Researcher: The target is the bacterial small ribosomal subunit protein bS16: MVKIRLARKGRTHYAQYRIVVSDSRRIPNSAALVQLGSYDPNANTCTINEEEALKWLLQGAIPSDSVKTLLSKQGIYKKFLDAKLAAKKANKEAK

The starting nanobody, numbered sequentially rather than by an antibody scheme, is: EVQLVESGGGVVQPGGSLRLSCVASRIDVADRIMAWYRQTPGNQRDWLATIFDPRFNNYADSVKGRFTVSRDNAKNTVYLQMNSLRPEDTALYYCRDEADEYWGQGTLVTVSS

The two are predicted to dock like this:
């Protein structure tokens, strides 16, 4: 299962987070497949590579609920839902 | 090593209120993304709320307006204030460190007349 999750970037006091794609079926835990972005709760800044995030979402990657919150704040999750609906309609019409 | 200990669960009548606490050790909740989940019998754990920073949090639709998440950094504690409780809120409630995926053991909330 391919997931999109938060991964903490180590500091003892002002932790920053990466938004990463990982595969839960890989053992031992290898490095994340891709880093999509970052979130800094101290600066309240969130940067996500929209094109890459949409690509992984459309391929079936499952965001955690906390990641979904960040994707929604950036408008990316809405774009994913719209793209998914458009693809579904196109597939129906081609059949 | 890292411990998250939930407390404050109990039996309450419909319409009642409870405040759950999650005390952390060996991590500092101040800069961590913390969340609350619950689990009903026969189901997976359902997300309820995430606190990202003091001014940014989000809630599942099923609890929005009734539940409030907060934290007290001095006590290294995260809270879930639950109001207007319903029988369907009966569950085992967990806190979680979202990024490092640490879970507490849970505290049971029962809503029944």

How does it sit?

Modeller: All structures and binding effects here are computed estimates, untested by experiment. The binder's CDR1 and CDR3 meet the target's strand residues Leu6, Arg8 and Tyr17, while CDR2 lies against its Tyr39 and the helix carrying Ser66, Thr69, Leu70 and Lys73. Each step makes swaps in the template, the best design so far.

Researcher: What happens with arginine 32 to isoleucine, phenylalanine 52 to leucine and aspartate 100 to glutamate?

Modeller: Predicted binding is weaker. In the template, Arg32 and Asp100 meet the target's Arg8, and Phe52 rests on its Tyr39 and helix. The variant has no reliable placement, so its contacts cannot single out a cause.

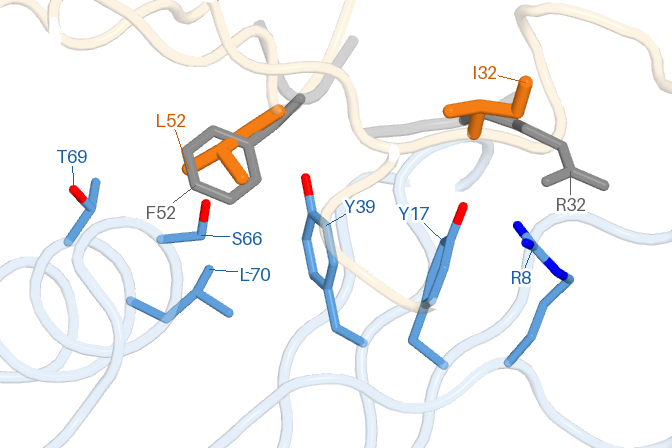
Phenylalanine 52 to leucine and arginine 32 to isoleucine near target Arg8, Tyr39 and Ser66, with old side chains gray, new ones orange and target residues blue. Throughout, dashed lines are the polar contacts of just the one model drawn; some don't hold up in repeat predictions, and the text doesn't count them.

Researcher: And phenylalanine 52 to leucine alone?

Modeller: That is predicted to be damaging, again with an uncertain pose. The ring spans the target's Tyr39, Ser66, Thr69 and Leu70, a surface that the smaller leucine probably covers less well.

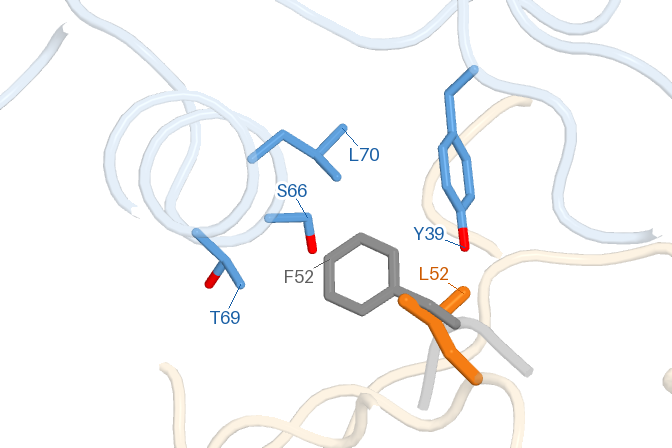
Phenylalanine 52 to leucine, overlaid on the template's pose, beside target Tyr39, Ser66, Thr69 and Leu70.

Researcher: What about asparagine 58 to serine with glutamate 98 to aspartate?

Modeller: Predicted binding is stronger, and this becomes the template. Ser58 still touches the target's Thr69, without asparagine's hydrogen bond, while Asp98 keeps the bond to its Ser66. The binder's Tyr37 gains a hydrogen bond to target Asp65, though Thr50 loses one to Ser66 and some packing goes. Shorter side chains may let the helix settle differently, but neither swap can take sole credit.

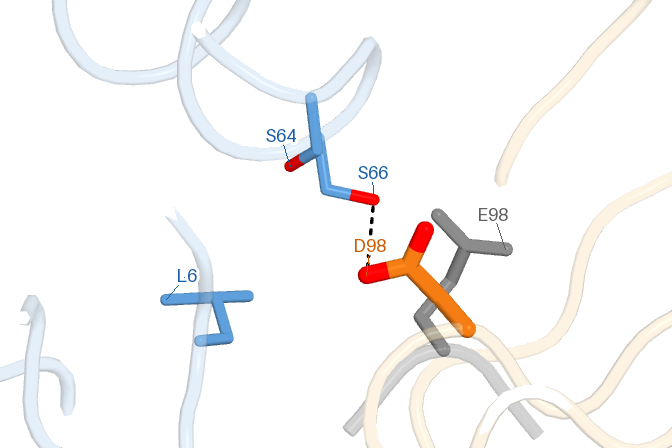
Glutamate 98 to aspartate near target Leu6, Ser64 and Ser66.

Researcher: Suppose we swap aspartate 98 to tyrosine and aspartate 100 to serine.

Modeller: The pair is predicted to be severely damaging, with no dependable pose. The aspartates supply a hydrogen bond to the target's Ser66 and a salt bridge to its Arg8. Tyrosine may crowd the first site, and serine lacks the charge for the second.

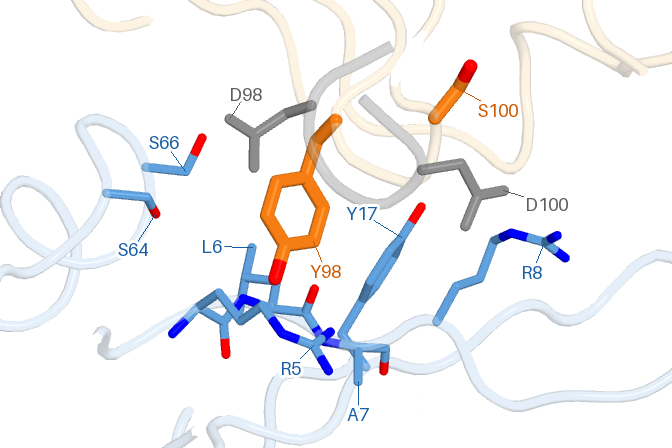
Aspartate 98 to tyrosine and aspartate 100 to serine, overlaid on the template's pose, near target Arg8 and Ser66.

Researcher: How does phenylalanine 56 to methionine fare?

Modeller: Predicted binding is weaker. Phenylalanine lies against the target's Thr69 and Lys73; methionine keeps Lys73 but trades Thr69 for Tyr39. The flexible chain may suit this template less well than a flat ring.

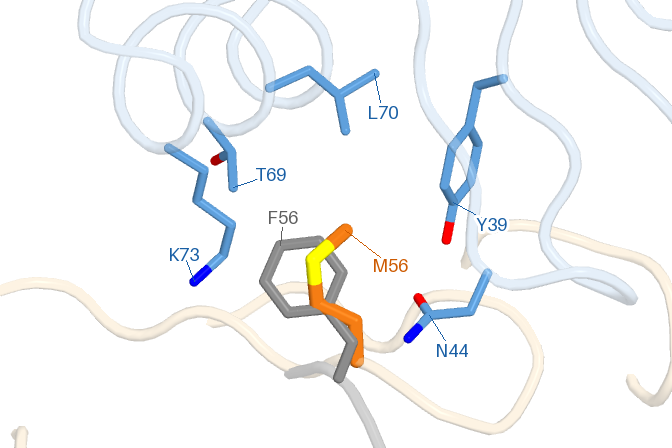
Phenylalanine 56 to methionine near target Tyr39, Thr69 and Lys73.

Researcher: And proline 54 to lysine?

Modeller: It is predicted to be advantageous and is carried forward. Neither residue makes lasting contact with the target, so contacts don't explain the gain. Removing proline might relax CDR2.

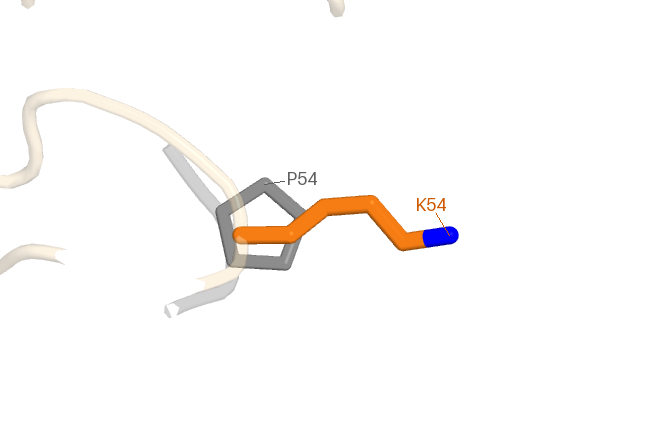
Proline 54 to lysine, with no target residue close enough to draw.

Researcher: What comes of valine 29 to isoleucine, aspartate 31 to asparagine and aspartate 53 to serine?

Modeller: Together they give stronger predicted binding and form the new template. Position 29 has no steady contact either way. Asp31 bonds to the target's backbone from His13 to Ala15, whereas Asn31 bonds to its Asn42. Ser53 gives up a hydrogen bond to target Tyr39, stays against Pro41 and reaches Asn44, which the binder's Phe56 now touches too. Neutral polar groups may suit this asparagine-rich stretch, though no swap is isolated.

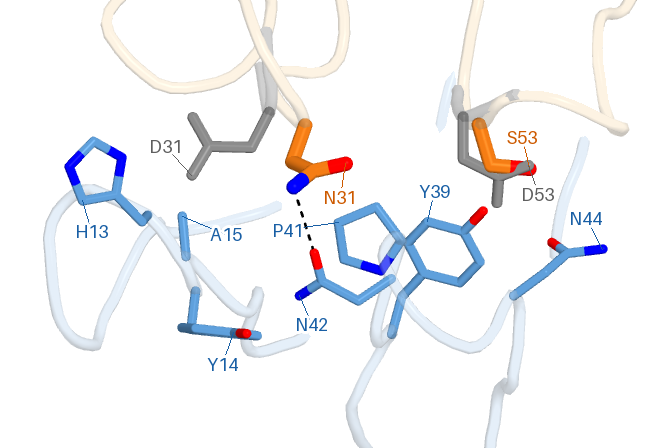
Aspartate 31 to asparagine and aspartate 53 to serine near target His13, Tyr39, Pro41, Asn42 and Asn44.

Researcher: Take arginine 32 to lysine with aspartate 100 to serine.

Modeller: Predicted binding is much weaker. Lys32, like arginine, sits against the target's positively charged Arg8, but Ser100 loses the salt bridge to it. The binder's Tyr37 also loses its bond to target Asp65. Leaving like charges together without that compensating acid is a plausible cause.

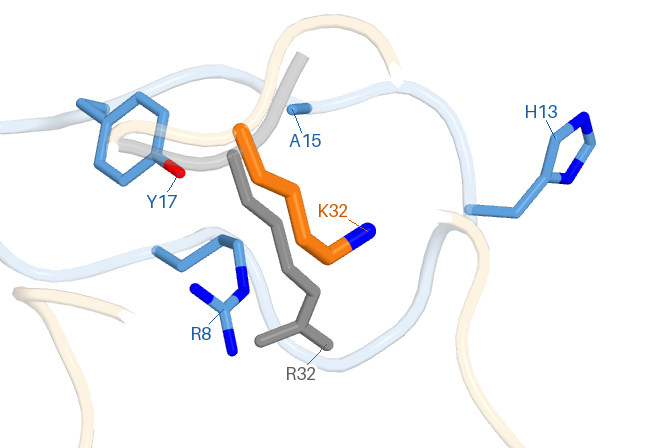
Arginine 32 to lysine near target Arg8, His13, Ala15 and Tyr17.

Researcher: What about arginine 32 to leucine, isoleucine 33 to valine and phenylalanine 56 to glutamine?

Modeller: These are predicted to be very damaging. Leu32 leaves the target's Arg8 for Ala15, while Val33 keeps isoleucine's contacts and adds Leu6. Gln56 hydrogen-bonds to target Asn44 but drops the packing on Thr69 and Leu70. Lost cover over Arg8 or the helix could be responsible.

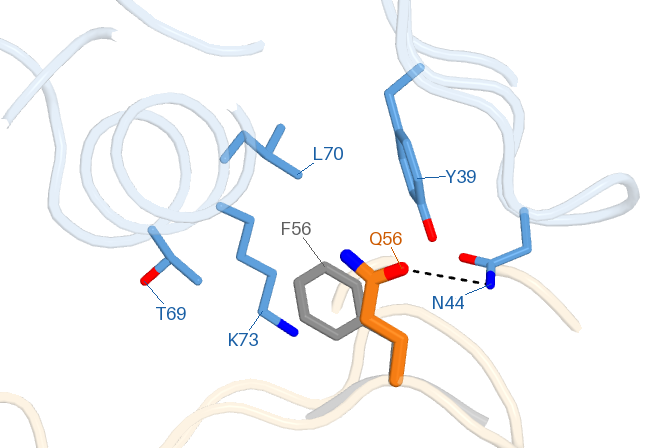
Phenylalanine 56 to glutamine near target Asn44, Thr69, Leu70 and Lys73.

Researcher: And serine 58 to isoleucine?

Modeller: Predicted binding is far weaker. In this template, Ser58 hydrogen-bonds to the target's Thr69; isoleucine only presses against it. A bulky, branched hydrocarbon probably fits poorly beside that hydroxyl.

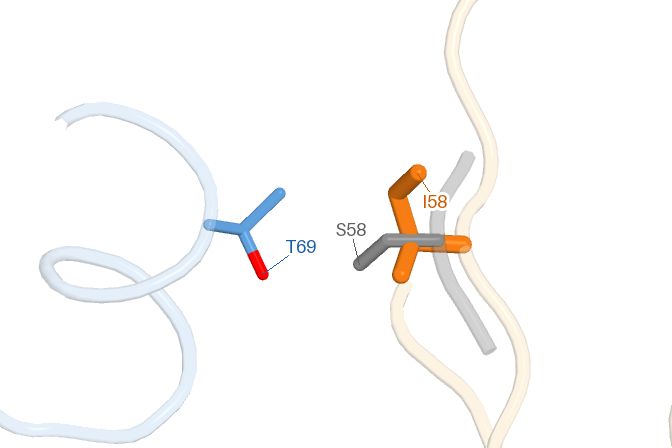
Serine 58 to isoleucine beside target Thr69.

Researcher: Does asparagine 31 to glutamine matter?

Modeller: It is predicted to be tolerated, with essentially no change, so asparagine stays. Both amides hydrogen-bond to the target's Asn42, suggesting some latitude in length.

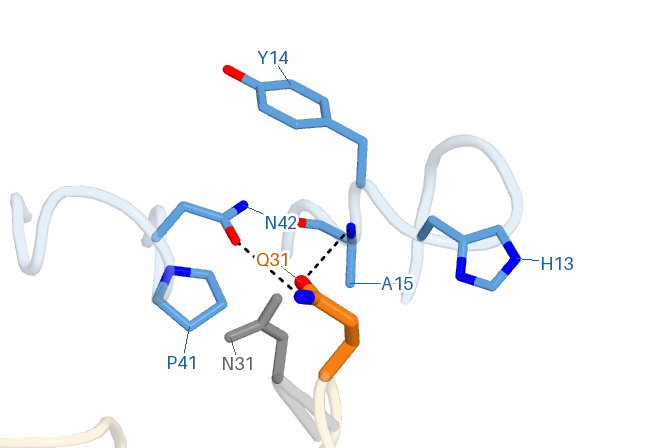
Asparagine 31 to glutamine near target His13, Pro41 and Asn42.

Researcher: How does phenylalanine 52 to leucine do on this template?

Modeller: Here predicted binding is much weaker. Leucine still touches the target's Tyr39, Thr69 and Leu70, and adds a backbone hydrogen bond with Tyr39, but no longer reaches Ser66. Again, the broad ring seems to fill this site better.

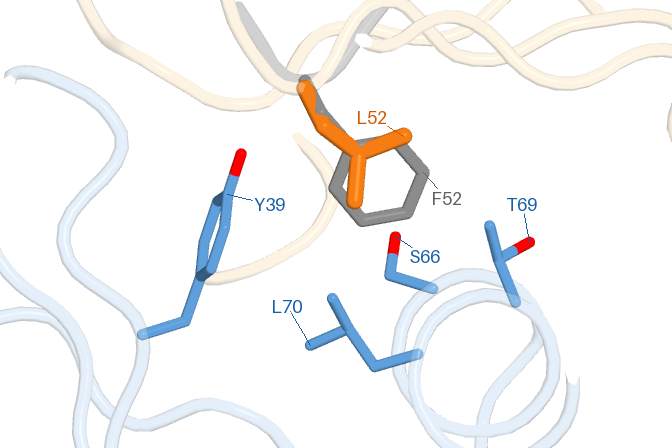
Phenylalanine 52 to leucine among target Tyr39, Ser66, Thr69 and Leu70.

Researcher: What about phenylalanine 52 to asparagine with phenylalanine 56 to aspartate?

Modeller: That is predicted to be heavily damaging, and the binder cannot be placed with confidence. Both rings cover the target's Thr69 and Leu70, and small polar groups are probably poor substitutes on this nonpolar patch.

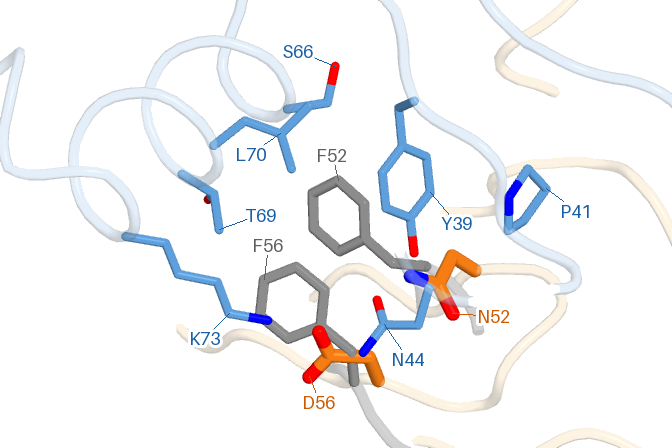
Phenylalanine 52 to asparagine and phenylalanine 56 to aspartate, overlaid on the template's pose, near target Tyr39, Thr69, Leu70 and Lys73.

Researcher: And phenylalanine 56 to methionine on the current template?

Modeller: This time it is predicted to be tolerated, about level, and phenylalanine stays. Methionine again lies on the target's Tyr39 and Lys73, giving up Asn44, Thr69 and Leu70. The binder's Ser53, absent from the earlier template, gains a hydrogen bond to Asn44, which may compensate.

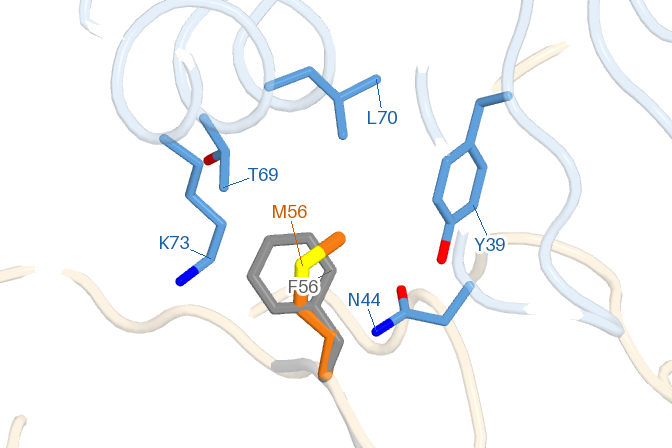
Phenylalanine 56 to methionine near target Tyr39, Asn44, Thr69, Leu70 and Lys73.

Researcher: Consider asparagine 31 to isoleucine, arginine 32 to tryptophan and aspartate 98 to serine.

Modeller: Predicted binding is far weaker. Ile31 exchanges the hydrogen bond to the target's Asn42 for packing on His13 and Ala15. Trp32 still lies on target Arg8, and Ser98 still bonds to Ser66. The lost bond, added bulk or changed charges could each contribute.

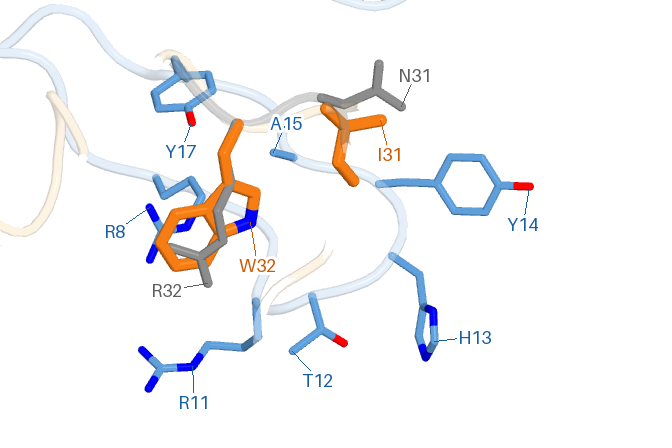
Asparagine 31 to isoleucine and arginine 32 to tryptophan near target Arg8, His13 and Ala15.

Researcher: What does isoleucine 33 to tyrosine do?

Modeller: It is predicted to be very damaging, leaving the pose unresolved. Isoleucine nestles against the target's Tyr17 and Tyr39 and makes a backbone hydrogen bond with Tyr17. A large ring probably doesn't fit there.

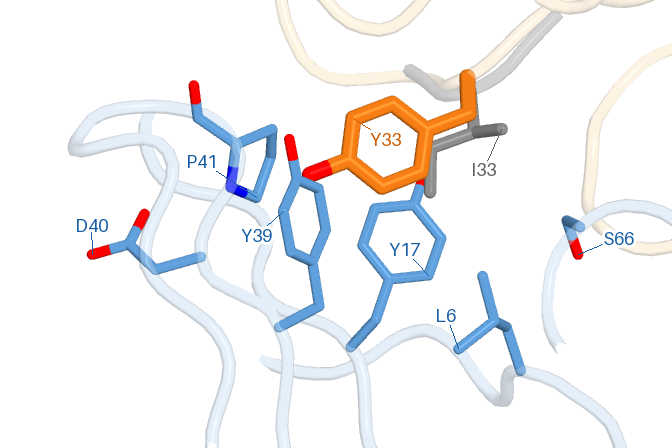
Isoleucine 33 to tyrosine, overlaid on the template's pose, near target Leu6, Tyr17 and Tyr39.

Researcher: And arginine 32 to aspartate?

Modeller: Predicted binding is much weaker. Yet Asp32 replaces a like-charge pairing with a salt bridge to the target's Arg8 and hydrogen-bonds to Tyr17, and the binder's Asp97 also pairs with Arg8. Arginine's packing on Arg8 disappears, as does the binder's Phe56 contact with target Asn44. Perhaps that packing matters, or acids become crowded, but the contacts don't settle it.

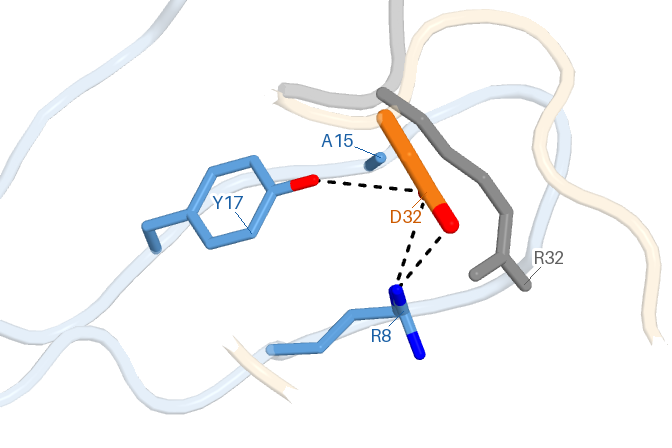
Arginine 32 to aspartate near target Arg8, Ala15 and Tyr17.

Researcher: Which design is best overall, and what does this target want?

Modeller: The best carries Ile29, Asn31, Ser53, Lys54, Ser58 and Asp98, with a confidently modelled interface and much stronger predicted binding than the start: EVQLVESGGGVVQPGGSLRLSCVASRIDIANRIMAWYRQTPGNQRDWLATIFSKRFNSYADSVKGRFTVSRDNAKNTVYLQMNSLRPEDTALYYCRDDADEYWGQGTLVTVSS

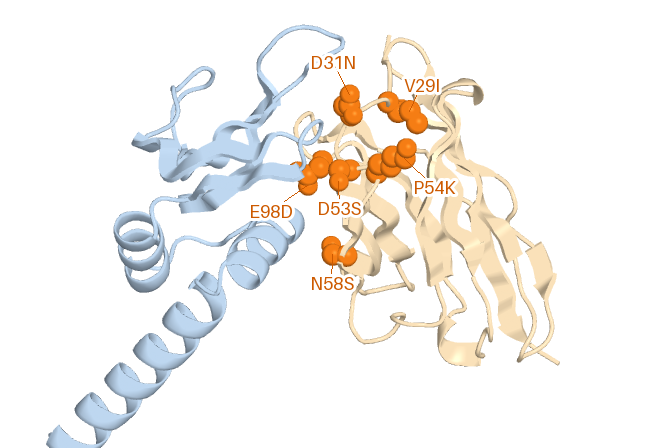
The whole final complex, with the target pale blue, the binder pale orange and side chains differing from the start as orange spheres.

Modeller: The predictions favor a nonpolar core: Phe52 over the target's Tyr39 and helix, Phe56 or, in some settings, methionine beside Lys73, and a compact Ile33 against Tyr17 and Tyr39. Around it, they favor an amide at binder position 31 for Asn42, and small polar residues at 53, 58 and 98 for Asn44, Thr69 and Ser66, with framework Tyr37 and Trp47 meeting target Asp65. At the target's Arg8, they favor keeping both Asp100 and Arg32, although only the arginine is swapped alone. They disfavor shrinking Phe52, adding bulk at 33 or 58, and placing an acid at 32, however attractive its salt bridge looks.